Interviewer: The target is methylated-DNA--[protein]-cysteine S-methyltransferase from Desulfovibrionaceae.

Target sequence: MTTSSEWVRGGRFGLRLDWRDGLVRHIGTAWAEDVREDAPLSAAAMELKAALLRYEARQAPDWPDLPFDFSGMSEFQKAAIEELRRIPPGTTRTYGQMAALLGRPKGAQAVGRAMGANPFPILYPCHRVVGSGGAMTGFSASGGIAMKKALLRLEGAEQGLLPGLE

Starting minibinder sequence: MTERELLIEIYKIMLKAEPYLFEQGAKLMGEPDDELTPEQKEFEDFFYDVFQIQEAIAAKLRQ

Co-folded model of the target and the binder:
Amino acid sequence: MTTSSEWVRGGRFGLRLDWRDGLVRHIGTAWAEDVREDAPLSAAAMELKAALLRYEARQAPDWPDLPFDFSGMSEFQKAAIEELRRIPPGTTRTYGQMAALLGRPKGAQAVGRAMGANPFPILYPCHRVVGSGGAMTGFSASGGIAMKKALLRLEGAEQGLLPGLE
Amino acid sequence: MTERELLIEIYKIMLKAEPYLFEQGAKLMGEPDDELTPEQKEFEDFFYDVFQIQEAIAAKLRQ
Repeated sequence: MTTSSEWVRGGRFGLRLDWRDGLVRHIGTAWAEDVREDAPLSAAAMELKAALLRYEARQAPDWPDLPFDFSGMSEFQKAAIEELRRIPPGTTRTYGQMAALLGRPKGAQAVGRAMGANPFPILYPCHRVVGSGGAMTGFSASGGIAMKKALLRLEGAEQGLLPGLE
Repeated sequence: MTERELLIEIYKIMLKAEPYLFEQGAKLMGEPDDELTPEQKEFEDFFYDVFQIQEAIAAKLRQ
């Protein structure tokens, strides 16, 4: 078993590739000011950094096709995170809308758990799944909600927030 | 209090409750593919009803 990690640093955000046996098992997130970028970067990490910089510039990021490790995920988890890629930047879906698309119309809670367990945030854009009315709610960790808001603002997805909800 | 103002306050309360509902579900619900117990089914139905009401209120408020 061989493991390693690499941080790439953009202007606003940092991403960490967590490698295990040549596969990406997890993507970490942080604010750029909290990141010390590794050197030298792998070719995959250099591609990820380039995509991150394009994303922050509000261009199509063309996220690299990384060798993600999906082992250990249930069929429901795999389906949920694959559905995330169908959500265009600048748009959102509710937990209930996701549940209906996954064939479990009463399964908004299960979707929420799947989003919280997503090992590949941003590239599998769980931040685009939101509470009713576009509210920034759910079971995300406290630091995760602030990051979720920042990602959605960058993508232009804050239109339609209800009055008095920010 | 106007009807719209009342809906806004109800919606705010429901949003504050949502994290607790998700947390309770994490404790009560098993794996997504598992067969549900009667208690788990009751919670899933309740969560669904709450979510449907939230969506309806949000739609009303966007008018």

Designer: The structures and binding outcomes here are all computed predictions, with no measurements behind them.

Interviewer: Does Y48Q+A58M in the binder sacrifice binding strength?

Designer: Yes, predicted strength is sacrificed, so the starting design remains the parent sequence. In helix 2, Y48 rests against target P105 and K106, while A58 only grazes target G133 and L162. The variant has no reliable placement on the target. Losing the aromatic ring may be the cause, but the two mutations cannot be judged separately.

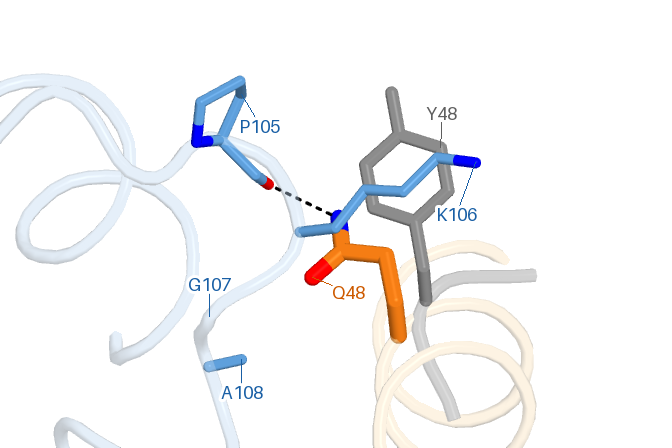
Y48Q is shown with the old side chain in gray, the new one in orange, and target P105, K106, G107 and A108 in blue. Only one of the repeated predictions is pictured each time, with dashes for its possible hydrogen bonds; the description keeps to bonds found in a majority of the models.

Interviewer: Should I expect K12H to leave binding intact, or change it?

Designer: Expect a change for the worse, so K12 stays. This helix 1 lysine lightly brushes target G164 and L165, and with histidine the binding arrangement becomes uncertain. Such faint contacts do not explain the loss.

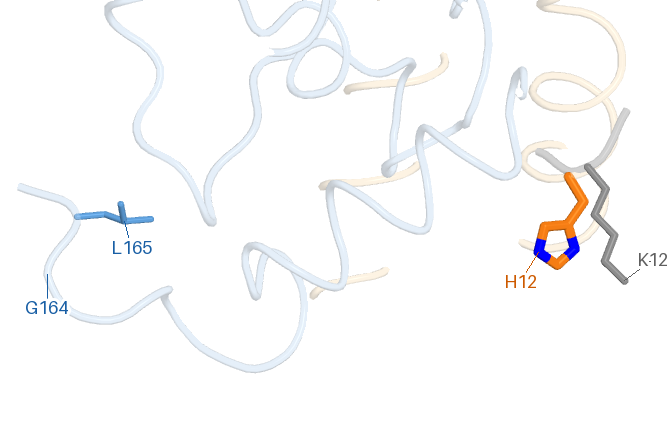
K12H is shown beside target G164 and L165.

Interviewer: Could you help me understand the effect of A26N on how well the binder recognises the target?

Designer: Predicted recognition improves, and A26N enters the parent sequence. In helix 1, alanine scarcely reaches target Q109 and R113, whereas asparagine hydrogen-bonds to Q109 and lies against R113. Binder G25 and M29 lose their contacts with Q109, but the backbone of binder F22 gains a hydrogen bond to it. A small amide seems well suited to this polar patch.

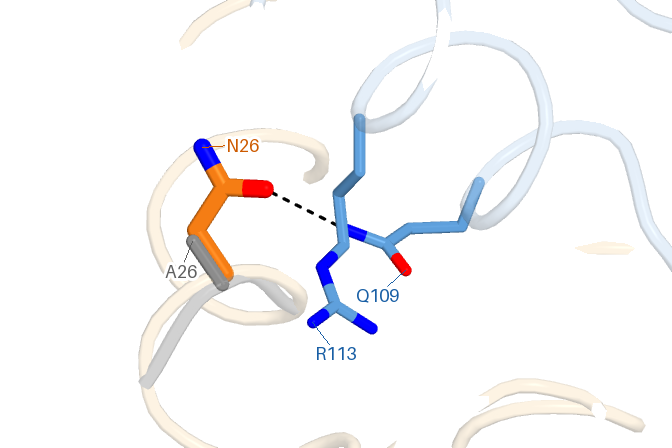
A26N is shown with target Q109 and R113.

Interviewer: Is binding to the target enhanced by the R62K variant?

Designer: No, predicted binding is essentially unaltered, and R62 stays. Near the end of helix 2, arginine hydrogen-bonds to the backbone of target G160 and leans on L162, while lysine makes no lasting contact. Those interactions may be dispensable, or offset by gains elsewhere, including a hydrogen bond from binder E18 to target T137.

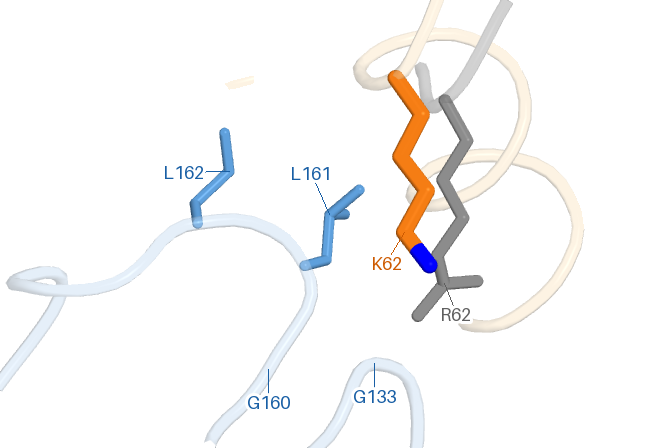
R62K is shown near target G133, G160, L161 and L162.

Interviewer: How would Y48W change the interaction with the target?

Designer: It likely wouldn't change it, according to the prediction, so Y48 is retained. Tyrosine contacts target P105 and K106, and tryptophan shifts to K106 and A108. Either aromatic ring appears able to cover this surface, where the hydrocarbon part of the target lysine offers a plausible resting place.

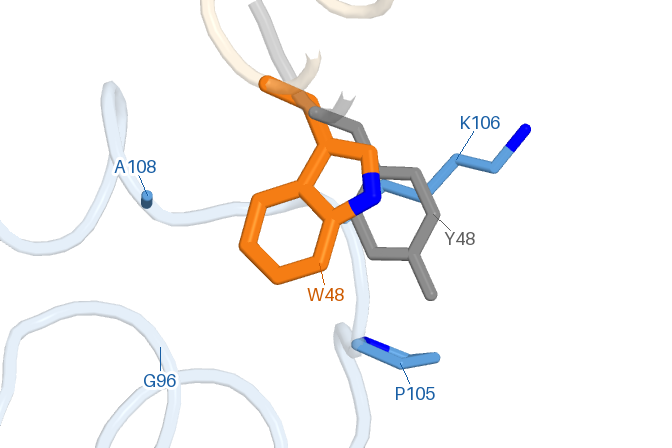
Y48W is shown with target G96, P105, K106 and A108.

Interviewer: Does E44K sacrifice binding strength?

Designer: Yes, a great deal of predicted strength is lost, and E44 stays. This helix 2 glutamate sits against target K106, and in the starting design it also forms a salt bridge with target R104. The variant cannot be placed with confidence. Putting a positive charge beside those basic residues probably turns attraction into repulsion.

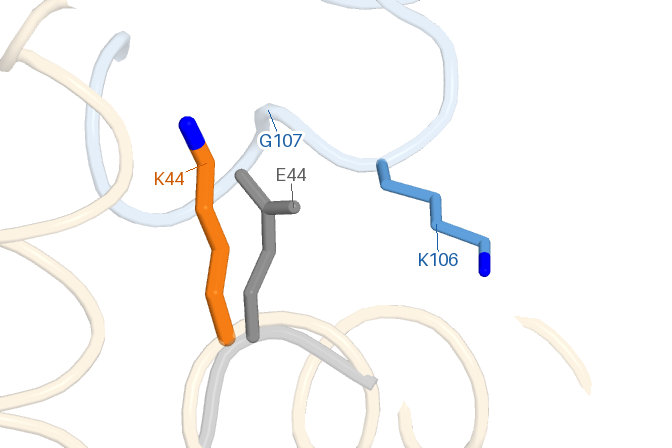
E44K is shown near target K106 and G107, with the variant laid onto the earlier design's pose.

Interviewer: Should I expect F51I to leave binding intact, or change it?

Designer: Expect a change for the better, and F51I joins the parent sequence. The helix 2 phenylalanine presses against target Y95 and G96, while isoleucine only skims target A108 and S132. The contacts do not explain the gain, although a smaller hydrophobic side chain might let the helix settle more comfortably.

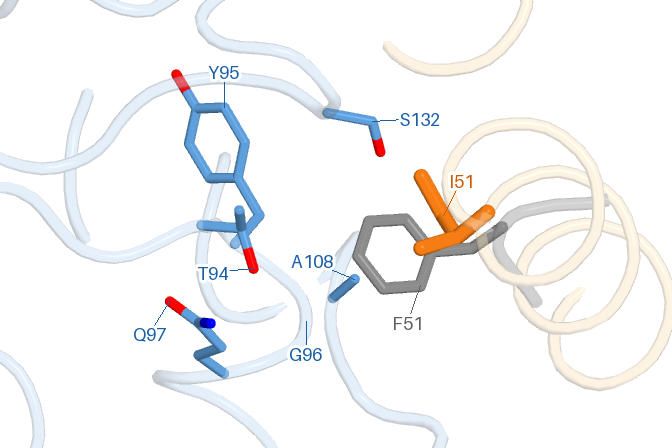
F51I is shown among target T94, Y95, G96, Q97, A108 and S132.

Interviewer: I wonder what F22V does to recognition of the target.

Designer: Modelled recognition suffers, so F22 is kept. From helix 1, phenylalanine spans target Y95, Q109 and G112, and its backbone hydrogen-bonds to Q109. Valine gives these up and contacts target F139 instead. It is still hydrophobic, but probably too short to cover the same surface.

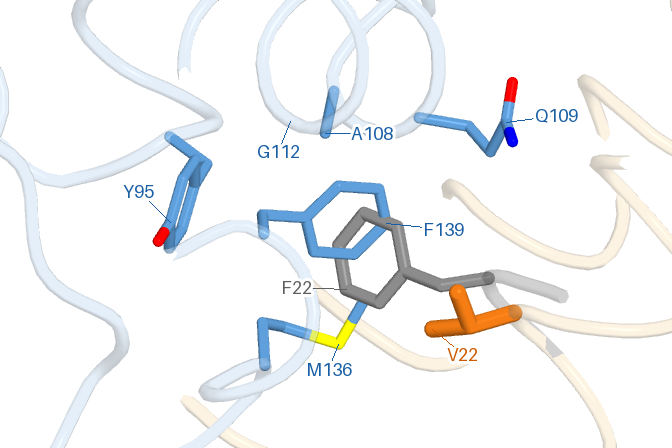
F22V is shown with target Y95, Q109, G112 and F139 among its neighbours.

Interviewer: Is binding enhanced by the K12W variant?

Designer: No, predicted binding is diminished, and the parent sequence keeps K12. The lysine now lies against target L165, while the tryptophan variant finds no well-defined position. Since histidine also fares worse, a flexible, positively charged side chain may suit this site better than a ring.

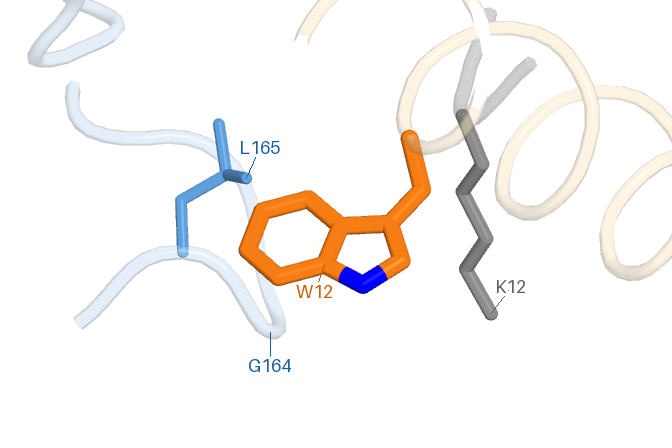
K12W is shown beside target G164 and L165.

Interviewer: How would Y11F+P19F change the interaction with the target?

Designer: It is predicted to strengthen it, and both helix 1 mutations are carried forward. F11 loses tyrosine's hydrogen bond to the backbone of target S132, but touches that residue and stays against target L162 and L165. F19 reaches target G138, where proline had no persistent contact. Replacing proline may also steady the helix, though neither mutation can be credited alone.

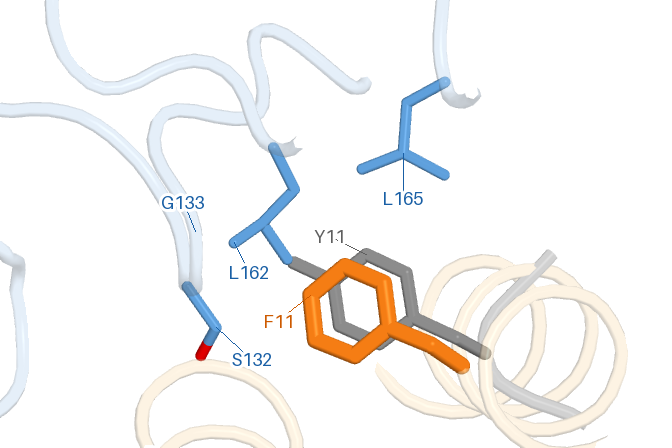
Y11F is shown with target S132, G133, L162 and L165.

Interviewer: Does Q54T sacrifice binding strength?

Designer: No, predicted strength improves, and Q54T goes into the parent sequence. The helix 2 glutamine makes only glancing contact with target S132 at this stage, whereas threonine nestles against it. Binder L15 also gains contact with S132 as binder F11 loses it, and binder M29 returns to target Q109. The shorter side chain may allow a closer fit around the S132 loop.

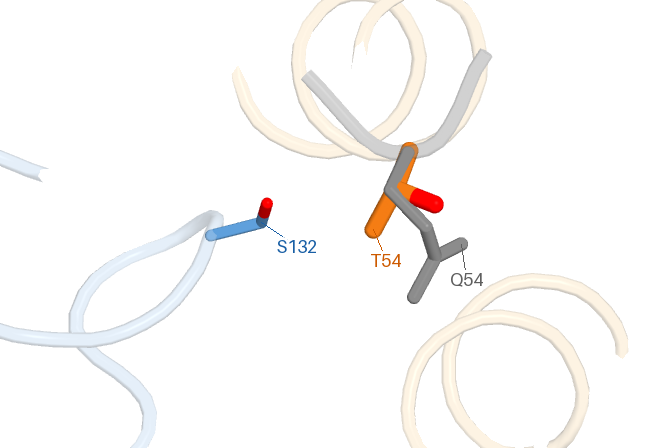
Q54T is shown next to target S132.

Interviewer: Should I expect M29T to leave binding intact, or change it?

Designer: The predicted change is for the worse, so M29 stays. From the binder's loop, methionine lies against target Q109 and makes a backbone hydrogen bond to target R113. Threonine holds neither contact. Its short, branched side chain probably lacks the reach and may alter the loop's shape.

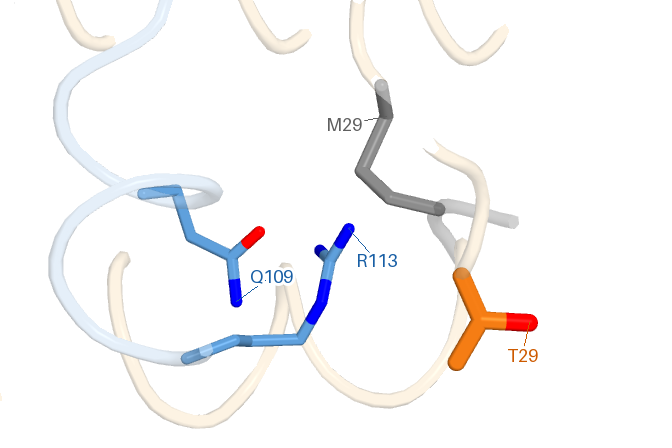
M29T is shown with target Q109 and R113.

Interviewer: Can you help me understand how E18K affects recognition?

Designer: Predicted recognition suffers badly, and E18 is retained. This helix 1 glutamate hydrogen-bonds to target S132, and with lysine no dependable bound arrangement emerges. A charged lysine side chain cannot accept that hydrogen bond, which may explain the loss, although the charge reversal could matter too.

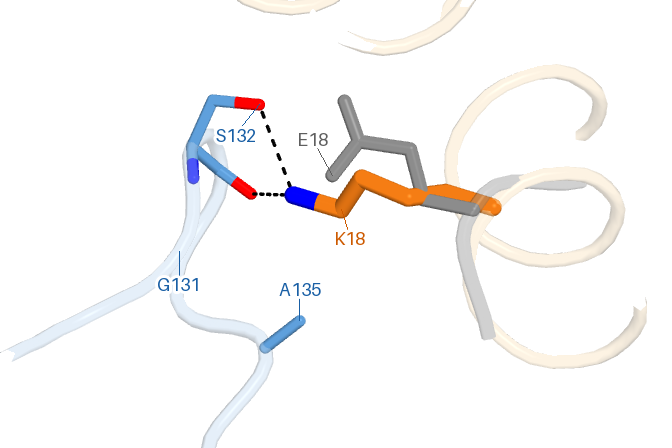
E18K is shown near target G131, S132 and A135.

Interviewer: Is binding enhanced by the P32W variant?

Designer: No, computed binding is essentially unaltered, so P32 stays. This loop proline contacts target F76 and A110 and makes a backbone hydrogen bond to target R104. Tryptophan keeps all that and spreads onto target L102, R104 and G107, while binder M29 loses contact with target Q109. A broader footprint brings no clear benefit here.

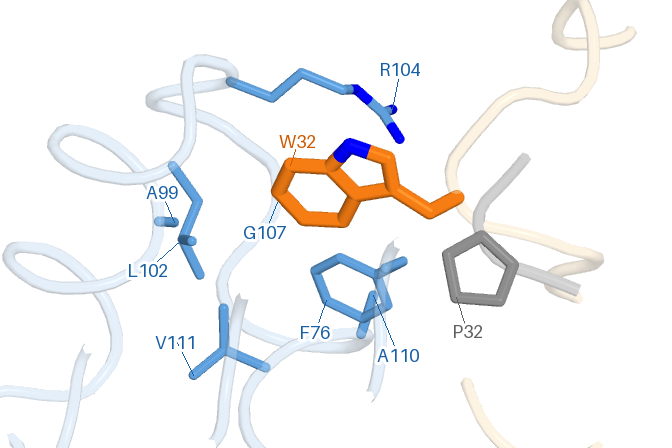
P32W is shown with target residues including F76, L102, R104, G107 and A110.

Interviewer: How would G25D change the interaction with the target?

Designer: It is predicted to weaken it greatly, and G25 is kept. In helix 1, glycine just brushes target Q109 and R113, and aspartate finds no stable partner. Nearby, binder N26 loses its hydrogen bond to Q109, and binder F22 loses contact with target G112. The added bulk or charge may disturb how this stretch of helix sits.

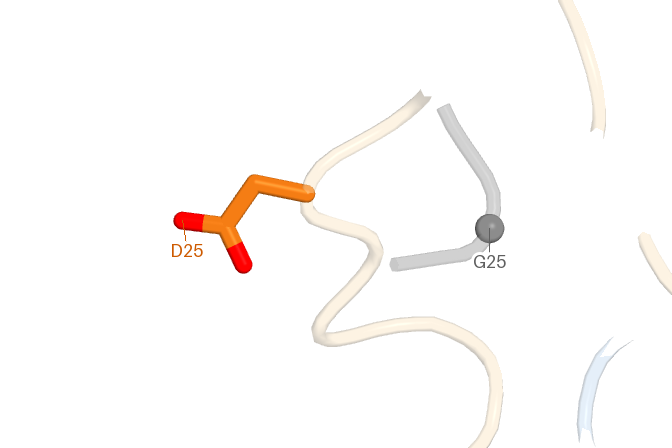
G25D is shown with the old binder laid onto the new pose and no target residue close enough to draw.

Interviewer: Does Y48K sacrifice binding strength?

Designer: Yes, predicted strength falls sharply, so Y48 stays. Tyrosine covers target P105 and K106, whereas the lysine variant has no trustworthy docked position. Lysine removes the ring and probably repels K106. With tryptophan tolerated and the glutamine-containing variant worse, this position appears to prefer an aromatic side chain.

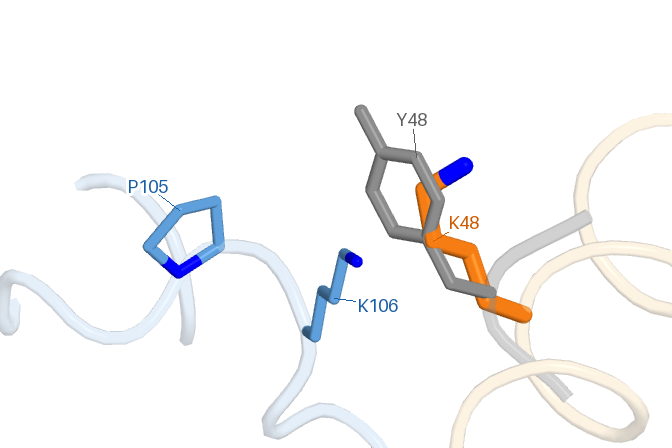
Y48K is shown beside target P105 and K106.

Interviewer: Which design ranks highest overall?

Designer: The one carrying Y11F+P19F+A26N+F51I+Q54T. It is predicted to bind far better than the starting design, and its interface is modelled with confidence.

Final sequence: MTERELLIEIFKIMLKAEFYLFEQGNKLMGEPDDELTPEQKEFEDFFYDVIQITEAIAAKLRQ

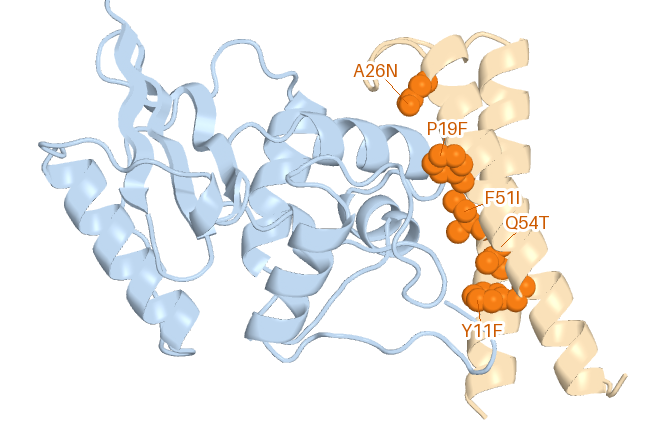
The whole final complex is shown with the target in pale blue, the binder in pale orange, and the side chains that differ from the start as orange spheres.

Interviewer: What does this target want from a binder?

Designer: Around target R104, P105 and K106, the predictions favor acidic side chains beside an aromatic one. In the final design, binder E44 and D45 form salt bridges with R104 and K106 respectively, and Y48 supplies the ring.

Along the target helix carrying Q109 and R113, they favor a large ring at binder position 22, glycine at 25, a hydrogen-bonding amide at 26 and a long, flexible methionine at 29.

Near target S132, they favor a hydrogen-bond acceptor at binder position 18, a compact threonine at 54, and isoleucine over phenylalanine at 51. Binder F11 and F19, favored as a pair, meet target L162 and L165 on one side and G138 on the other.

The predictions argue most strongly against lysine at binder positions 18, 44 and 48 and aspartate at 25. They also disfavor valine at 22, threonine at 29, and histidine or tryptophan at 12. Tryptophan at 32 or 48 and lysine at 62 are tolerated, but offer no predicted gain.